# Supplementary Note: Residue Swaps in a Nanobody Against a Putative Sterol Carrier Protein

## Starting design

The target is a putative sterol carrier protein, shown here as a sequence that may be only one domain of it.

Target sequence: MYEPFSEAWAKAYCEALNANEAYRQAAATWEGAIVLAVEADPALGLEEKRGIYLDLHHGQCRGARQASPEDFEQAPYVITADARTWKELTEGVMDPVSALMRGKLKLEKGDMAALAGYMMAALELTNTARQVPTLYPEGL

The binder is a nanobody, a single antibody domain that grips mainly through three loops, CDR1 to CDR3.

Starting binder sequence: QVQLQESGGGLVQAGGSLRLSCAASGSTFDFQGLTWYRQAPGKQREWVATMLGDGQTYYASSVEGRFTLSRDNAKNTVYLQMNSLKPEDTAVYYCNLLLRYRFYWGQGTQVTVSS

Folding the sequences together gives this model.
């Protein structure tokens, strides 16, 4: 079991993406690293915003790491949500397009027009995250 | 069962206009997203435009300013108004619907723009 948004979790997620044929096809033309971030929530023991950096390119994840402050600043895409939203997305209770429309996922950096062409890839990203064995905080 | 039908394609001279329709049957029209793609012979499928369920619209740079999405909920239909058509817009146009966590595809409608 991996701690969510940890370095080990990021690497496991990257490997799972590379094993997902549906993601590879849906994201075949995608170019751009993405930081996925969870908002701070002290009640859950998340004292600071935490992110992972995914080097996504043409349906492949070329590497992943826990995001540094420089990664937040320099990545072409930064997408943020609270912990419950990320859990609901990975469990399939909520799709990423609905989450964006309701303001539960926030595109803090990047081009919404580019993302709008990759809705199938976005769904496969969240489907793949569910395959990573994850230890969620209590109360979530 | 949700089914999508594209219509409105045809042959048009460069500079002309066409309006494509994507009509849904078999479900309510409360989609999360509706996307137009196009594919010319020998090329990869290309994103054209997307309407989100809240009505926000997005366009590929190659069509922005020329193509416009609109929605008629009474008819369960999204339209793609295509103005100032160019020969490079020639393709089969496909409608793709994200509804209740599933994607649905239409069969496509041919658009041919002559010079």
């Amino acid at each position: 079991m991996y701690e969510p948004f940890s370095e080990a979790w990021a690497k496991a997620y990257c490997e799972a993406l590379n094993a997902n044929e549906a993601y590879r096809q849906a994201a075949a033309t995608w170019e751009g690293a993405i930081v996925l971030a969870v908002e701070a929530d002290p009640a859950l023991g998340l004292e600071e915003k935490r992110g992972i950096y995914l080097d996504l390119h043409h349906g492949q994840c070329r590497g992943a790491r826990q995001a540094s402050p420089e990664d937040f600043e320099q990545a072409p895409y930064v997408i943020t949500a609270d912990a419950r939203t990320w859990k609901e997305l990975t469990e399939g209770v909520m799709d990423p397009v609905s989450a964006l429309m309701r303001g539960k996922l926030k595109l803090e950096k990047g081009d919404m027009a580019a993302l709008a062409g990759y809705m199938m890839a976005a769904l496969e990203l969240t489907n793949t995250a569910r395959q990573v064995p994850t230890l969620y905080p209590e109360g979530l | 069962q949700v089914q999508l039908q594209e219509s409105g394609g045809g042959l048009v001279q460069a500079g002309g206009s066409l309006r494509l329709s994507c009509a849904a049957s078999g479900s309510t029209f409360d989609f999360q997203g509706l996307t137009w793609y196009r594919q010319a012979p020998g090329k990869q499928r290309e994103w054209v435009a997307t309407m989100l369920g809240d009505g926000q619209t997005y366009y590929a740079s190659s069509v922005e300013g020329r193509f416009t999405l609109s929605r008629d909920n009474a008819k369960n239909t999204v339209y793609l108004q295509m103005n100032s058509l160019k020969p490079e817009d020639t393709a089969v146009y496909y409608c793709n619907l994200l509804l209740r966590y599933r994607f649905y595809w239409g069969q496509g409608t041919q658009v041919t723009v002559s010079s």

Numbering runs sequentially along each chain. Every structure and outcome below is computed, not measured: each effect is read from a structure prediction model's interface score, and no experiment has confirmed it.

The modelled site on the target is mostly helical and rich in methionine, alanine and leucine, with a more polar loop around Gly92 to Asp95. In CDR1, binder Gln32 packs on target Val97 and Met101. In CDR2, Thr50 hydrogen-bonds through its side chain to the backbone of target Ala116 and packs on Ala116 and Met119; Leu52 and Asp54 rest on Met101, and Tyr58 covers Met112, Ala113 and Ala116. In CDR3, Leu98 touches Val97, Tyr101 reaches the polar loop, and Phe103 lies against Met119, Met120 and Leu123. Framework residues Tyr37, Trp47 and Trp105 complete the contact around Ala116, Gly117 and Met120.

Each step below tries one or two swaps on the parent, meaning the best design so far.

## Step 1: Phe103Asn

This step swaps Phe103, in CDR3, for asparagine. The variant comes out clearly behind the parent in the prediction, so the parent stays as it is. In the parent, the Phe103 ring packs on target Met119, Met120 and Leu123, three hydrophobic side chains. With Asn103, the model finds no placement it trusts, so no new contacts can be read. A likely reason is that asparagine is smaller and polar, and offers little to a greasy patch.

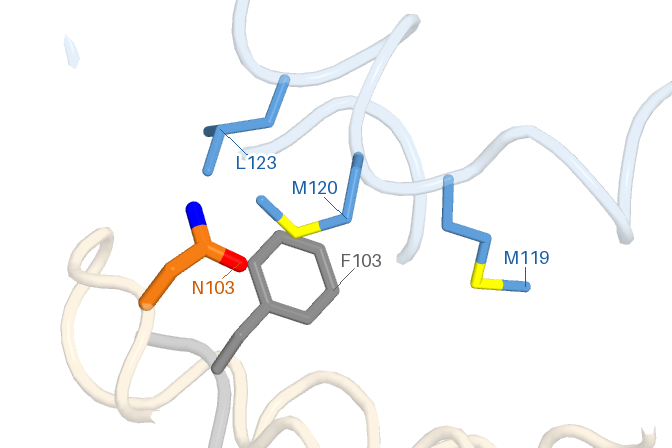
Close-up of Phe103Asn, with the old side chain in gray, the new one in orange and target residues Met119, Met120 and Leu123 in blue. Here and below, any dashes link polar atoms that lie close in one sampled model; only those that persist from model to model count as bonds in the text.

## Step 2: Tyr58Asn

Here Tyr58, in CDR2, becomes asparagine. The swap is expected to hurt binding badly, and the parent is kept. Tyr58 lays its ring over target Met112, Ala113 and Ala116, where small alanines leave room for a broad side chain. The model cannot place the Asn58 variant with confidence. Asparagine lacks the ring and much of the bulk, which probably leaves this hydrophobic surface poorly covered.

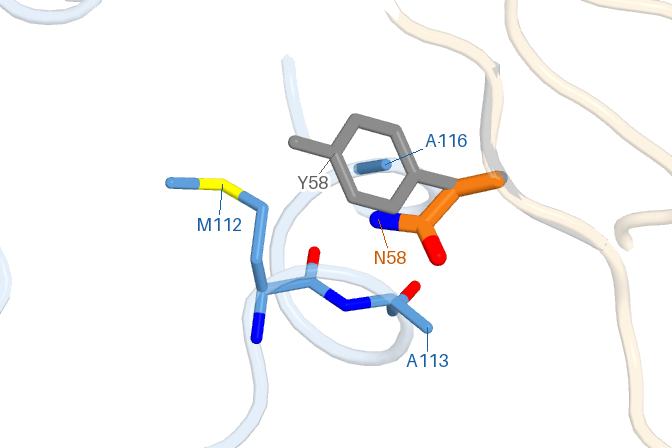
Close-up of Tyr58Asn, the variant laid onto the parent's pose, with target residues Met112, Ala113 and Ala116.

## Step 3: Leu98Gly and Tyr101Asp

Two CDR3 swaps arrive together: Leu98 to glycine and Tyr101 to aspartate. The pair underperforms the parent in silico by a clear margin, and neither swap is carried forward. In the parent, Leu98 packs on target Val97, while Tyr101 packs on Val93, Met94 and Asp95 and hydrogen-bonds through its side chain to the backbone of Val93. The double variant has no reliable pose. Glycine removes the side chain that meets Val97, and Asp101 would bring a negative charge towards the target's own Asp95. Either change could plausibly hurt, but this step cannot separate them.

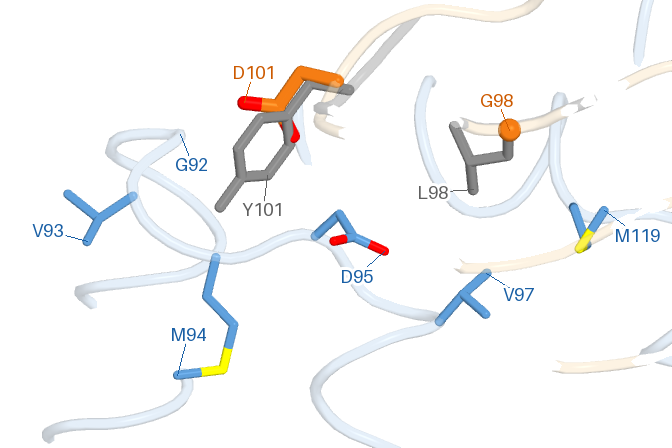
Close-up of Leu98Gly and Tyr101Asp, the variant laid onto the parent's pose, with target residues Gly92, Val93, Met94, Asp95, Val97 and Met119.

## Step 4: Phe103Asp

Position 103 is tried again, this time with aspartate. The variant scores clearly below the parent, which remains unchanged. The residue being replaced is still the phenylalanine that packs on target Met119, Met120 and Leu123, and once more the model does not settle on a dependable arrangement. Aspartate is small and charged, so it is presumably a poor partner for two methionines and a leucine, much as asparagine appears to be.

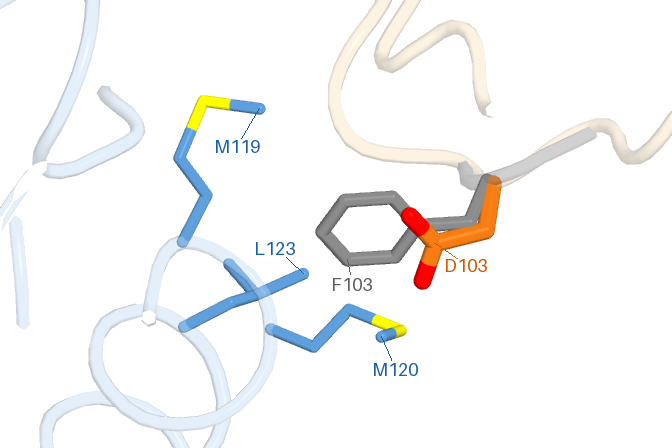
Close-up of Phe103Asp, the variant laid onto the parent's pose, with target residues Met119, Met120 and Leu123.

## Step 5: Thr50Leu and Phe103Met

Thr50, in CDR2, becomes leucine, and Phe103 becomes methionine. Together they are expected to reduce affinity, clearly though not drastically, and the parent stands. Thr50 had used its side chain to hydrogen-bond to the backbone of target Ala116 while packing on Ala116 and Met119. Leucine cannot make that bond, which may be part of the cost. Met103 is still hydrophobic but has no ring. The pose is uncertain, and the two effects remain entangled.

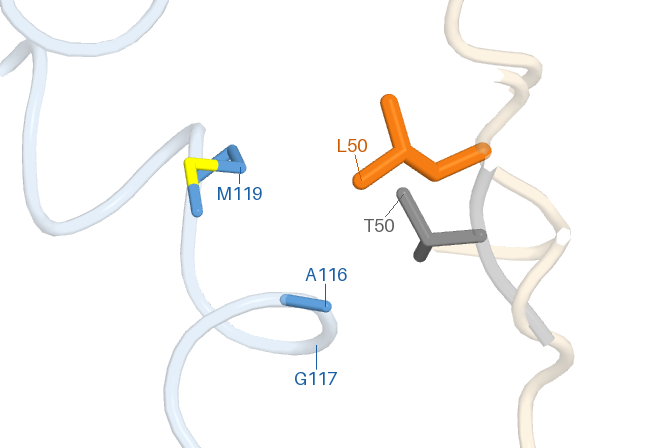
Close-up of Thr50Leu, with target residues Ala116, Gly117 and Met119.

## Step 6: Tyr101Thr and Phe103Ile

This step shortens two CDR3 side chains, Tyr101 to threonine and Phe103 to isoleucine. The pair comes out clearly ahead in the prediction, and both swaps enter the new parent. Thr101 still packs on target Met94 and Asp95 but gives up Val93 and the hydrogen bond to its backbone. Ile103 keeps Met120 and Leu123 and loses Met119. Nearby, binder Leu98 gains contact with Asp95. On balance the listed contacts shrink, so they do not explain the gain, nor do they show which swap matters more.

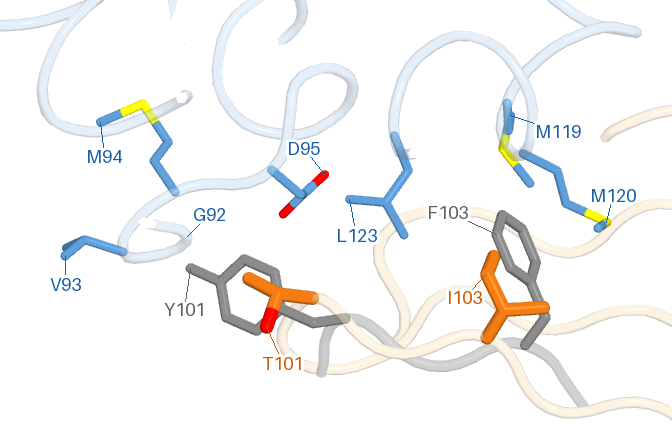
Close-up of Tyr101Thr and Phe103Ile, with target residues Gly92, Val93, Met94, Asp95, Met119, Met120 and Leu123.

## Step 7: Asp54Ser and Thr101Trp

Asp54, in CDR2, is swapped for serine, and the new Thr101 for tryptophan. The double variant falls far behind the parent in silico, and both swaps are dropped. In the parent, Asp54 packs on target Met101 and Thr101 on Met94 and Asp95. No trustworthy pose emerges for the variant. Tryptophan is much larger than threonine and may crowd the loop, but the loss of Asp54 could contribute equally.

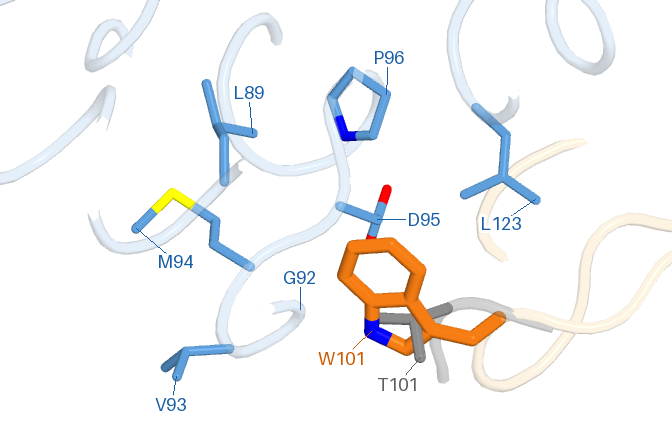
Close-up of Thr101Trp, with target residues Leu89, Gly92, Val93, Met94, Asp95, Pro96 and Leu123.

## Step 8: Gln32Tyr

Gln32, in CDR1, becomes tyrosine. This single swap is expected to hurt a great deal, so glutamine stays. In the current parent, Gln32 packs on target Val97, at the edge where the polar loop meets the next helix. With Tyr32, the predicted arrangement is no longer confident. The bulkier ring may not fit where glutamine did, though the contacts alone do not settle the point.

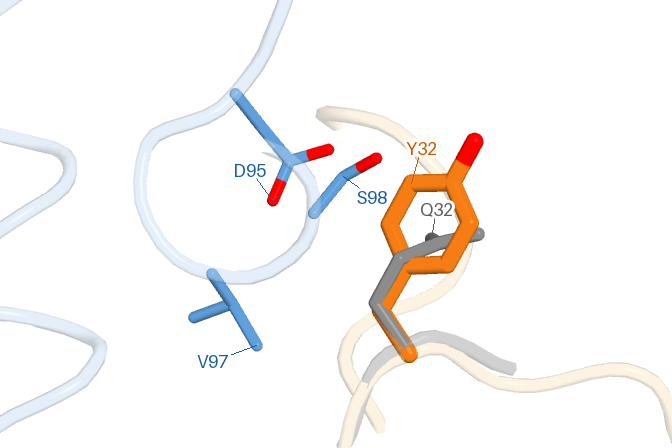
Close-up of Gln32Tyr, with target residues Asp95, Val97 and Ser98.

## Step 9: Gly33Arg

The neighbouring CDR1 residue, Gly33, is swapped for arginine. The variant scores far below the parent and is set aside. Gly33 has no side chain and makes only marginal contact with target Met119, so little direct contact was at stake. The model offers no firm placement for Arg33. Putting a long, charged side chain into a tight, largely hydrophobic spot is the probable problem.

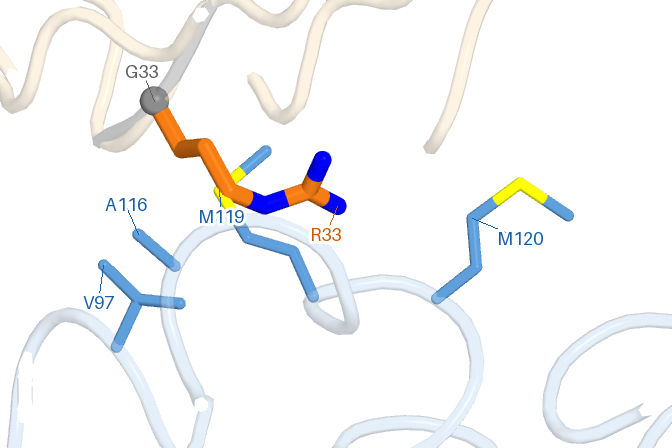
Close-up of Gly33Arg, the variant laid onto the parent's pose, with target residues Val97, Ala116, Met119 and Met120.

## Step 10: Leu52Ile and Thr101Ile

Leu52, in CDR2, and Thr101, in CDR3, both become isoleucine. The combination is expected to reduce affinity severely, and the parent is retained. Leu52 packs on target Met101, and Thr101 on Met94 and Asp95. Leucine to isoleucine is a mild change of shape, while Thr101Ile removes a polar group beside a polar loop. Neither obviously accounts for so large a drop, and without a confident pose the contacts leave it unexplained.

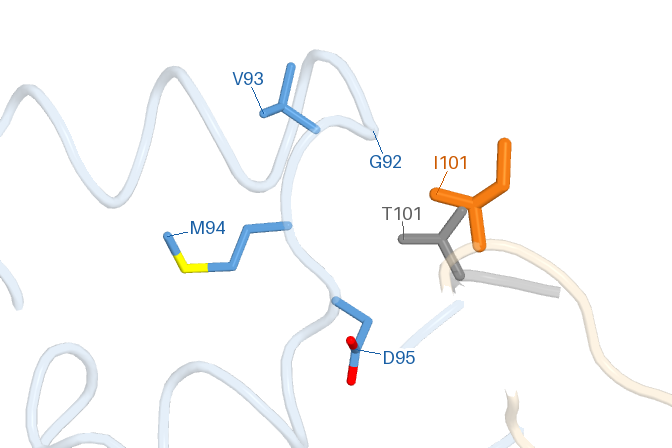
Close-up of Thr101Ile, the variant laid onto the parent's pose, with target residues Gly92, Val93, Met94 and Asp95.

## Step 11: Gln56Arg and Thr101Arg

Two arginines are introduced, one replacing Gln56 in CDR2 and one replacing Thr101 in CDR3. The pair clearly outperforms the parent in silico, and both are carried forward. Gln56 had no steady contact with the target, and Arg56 only grazes Leu100 and Met101. Arg101 does much more: it packs on target Gly92, Asp95 and Leu123, and its side chain hydrogen-bonds to the backbone of Met94 and to Asn127. Its positive charge suits Asp95, although target Arg130, of like charge, is also close. Binder Gln32 regains Met101, while Leu98 loses Asp95. The contacts point to Arg101 as the likelier source of the gain, but the swaps were not tested apart.

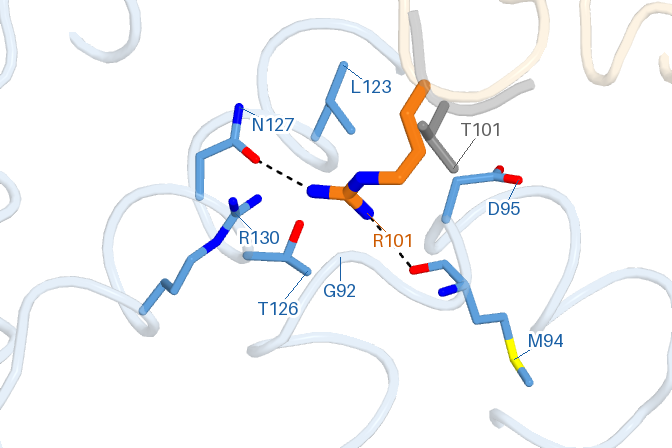
Close-up of Thr101Arg, with target residues Gly92, Met94, Asp95, Leu123, Thr126, Asn127 and Arg130.

## Step 12: Leu34Phe and Leu52Asn

Leu34, in CDR1, becomes phenylalanine, and Leu52 becomes asparagine. The double variant comes out far behind in the prediction, leaving the parent as it was. Leu34 only just meets target Met119, whereas Leu52 packs on Met101. The new side chains have no dependable pose. Asn52 would set a polar group against a methionine, and Phe34 adds bulk in a confined place; either might be to blame.

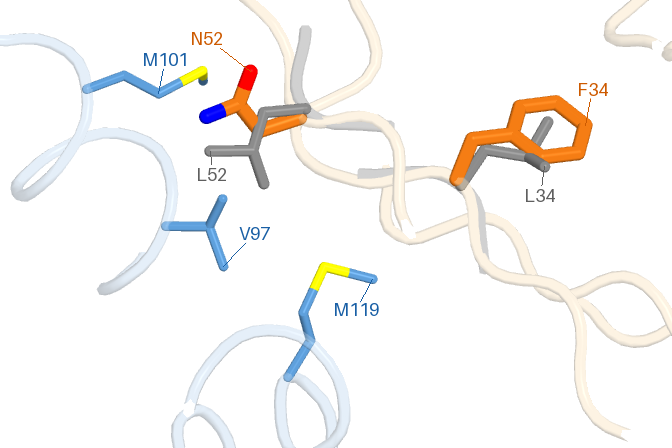
Close-up of Leu34Phe and Leu52Asn, the variant laid onto the parent's pose, with target residues Val97, Met101 and Met119.

## Step 13: Ile103Tyr

Ile103 is swapped for tyrosine, with nothing else altered. The variant scores far above the parent and replaces it. Ile103 packs on target Met120 alone, whereas Tyr103 packs on both Met120 and Leu123 and adds a hydrogen bond to Glu124. Tyrosine probably suits this spot because its ring meets the hydrophobic side chains while its hydroxyl satisfies the acidic neighbour. As a lone swap, it can take the credit for the predicted gain.

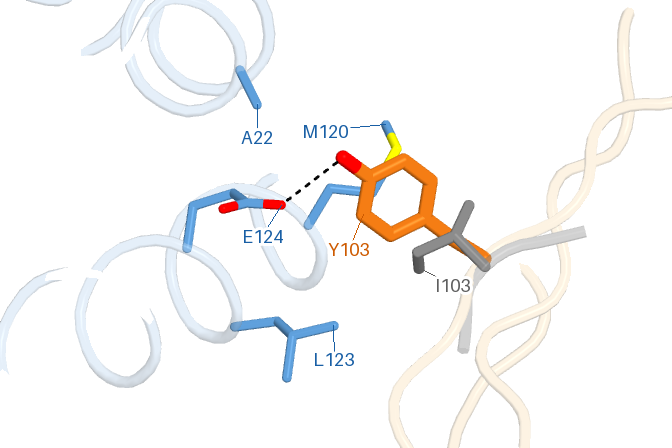
Close-up of Ile103Tyr, with target residues Ala22, Met120, Leu123 and Glu124.

## Step 14: Tyr58Ser and Asn96Leu

Tyr58 becomes serine, and Asn96, in CDR3, becomes leucine. The pair is expected to hurt severely, and the parent keeps both original residues. Tyr58 still packs on target Met112, Ala113 and Ala116, and Asn96 on Met120. The variant's pose is not reliable. Serine is small and has no ring, so it likely fails as asparagine did in step 2; what Leu96 contributes is unknown.

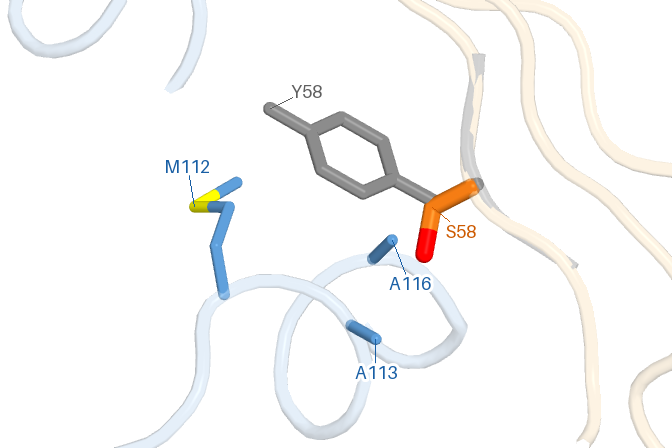
Close-up of Tyr58Ser, the variant laid onto the parent's pose, with target residues Met112, Ala113 and Ala116.

## Step 15: Thr50Tyr and Arg101Tyr

Thr50 is swapped for tyrosine, and Arg101 returns to the tyrosine of the starting design. Together they underperform the parent by a wide margin in silico, and neither is kept. Thr50 supplies the side-chain hydrogen bond to the backbone of target Ala116. Arg101 packs on Gly92 and Leu123 and hydrogen-bonds to the Met94 backbone and to Asn127. With no confident pose, the loss cannot be divided between them, though the bulk of Tyr50 and the missing charge at 101 are both plausible causes.

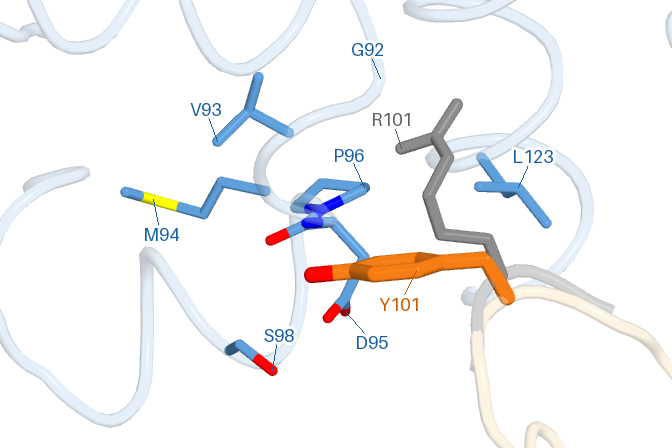
Close-up of Arg101Tyr, the variant laid onto the parent's pose, with target residues Gly92, Val93, Met94, Asp95, Pro96, Ser98 and Leu123.

## Final design

The best design is the parent set in step 13. It differs from the start by Gln56Arg, Tyr101Arg and Phe103Tyr, and is predicted to bind far better than the starting design, with a confident modelled interface.

Final binder sequence: QVQLQESGGGLVQAGGSLRLSCAASGSTFDFQGLTWYRQAPGKQREWVATMLGDGRTYYASSVEGRFTLSRDNAKNTVYLQMNSLKPEDTAVYYCNLLLRRRYYWGQGTQVTVSS

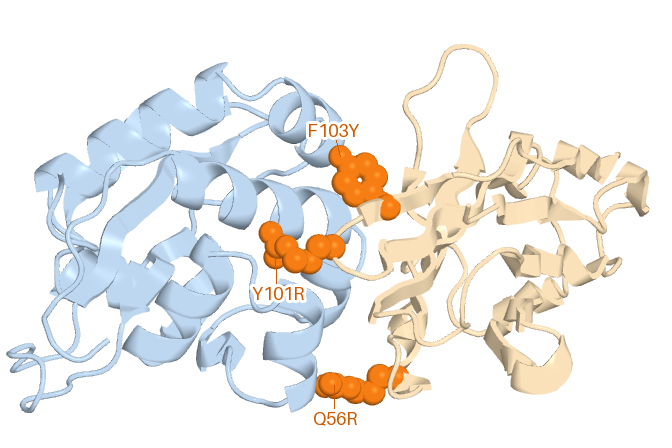
The whole final complex, with the target in pale blue, the binder in pale orange and the side chains that differ from the start as orange spheres.

## What this target wants from a binder

The predictions favor an aromatic side chain with a polar tip at binder position 103, where tyrosine covers target Met120 and Leu123 and reaches Glu124. Small polar or acidic residues there are disfavored. Position 58 also calls for tyrosine, over Met112, Ala113 and Ala116; asparagine fails alone, and serine fails in a pair.

At position 101, arginine looks best suited to the polar loop and Asn127, though it was only tested alongside other swaps. Keeping Thr50, with its bond to the Ala116 backbone, and Leu52, against Met101, seems prudent, but their replacements were never tried alone. In CDR1, Gln32 and Gly33 are best left alone, since tyrosine and arginine there are each predicted to cost heavily. In short, the models favor broad hydrophobic cover over the methionine-rich helices, polar reach at the rim, and no added bulk in CDR1.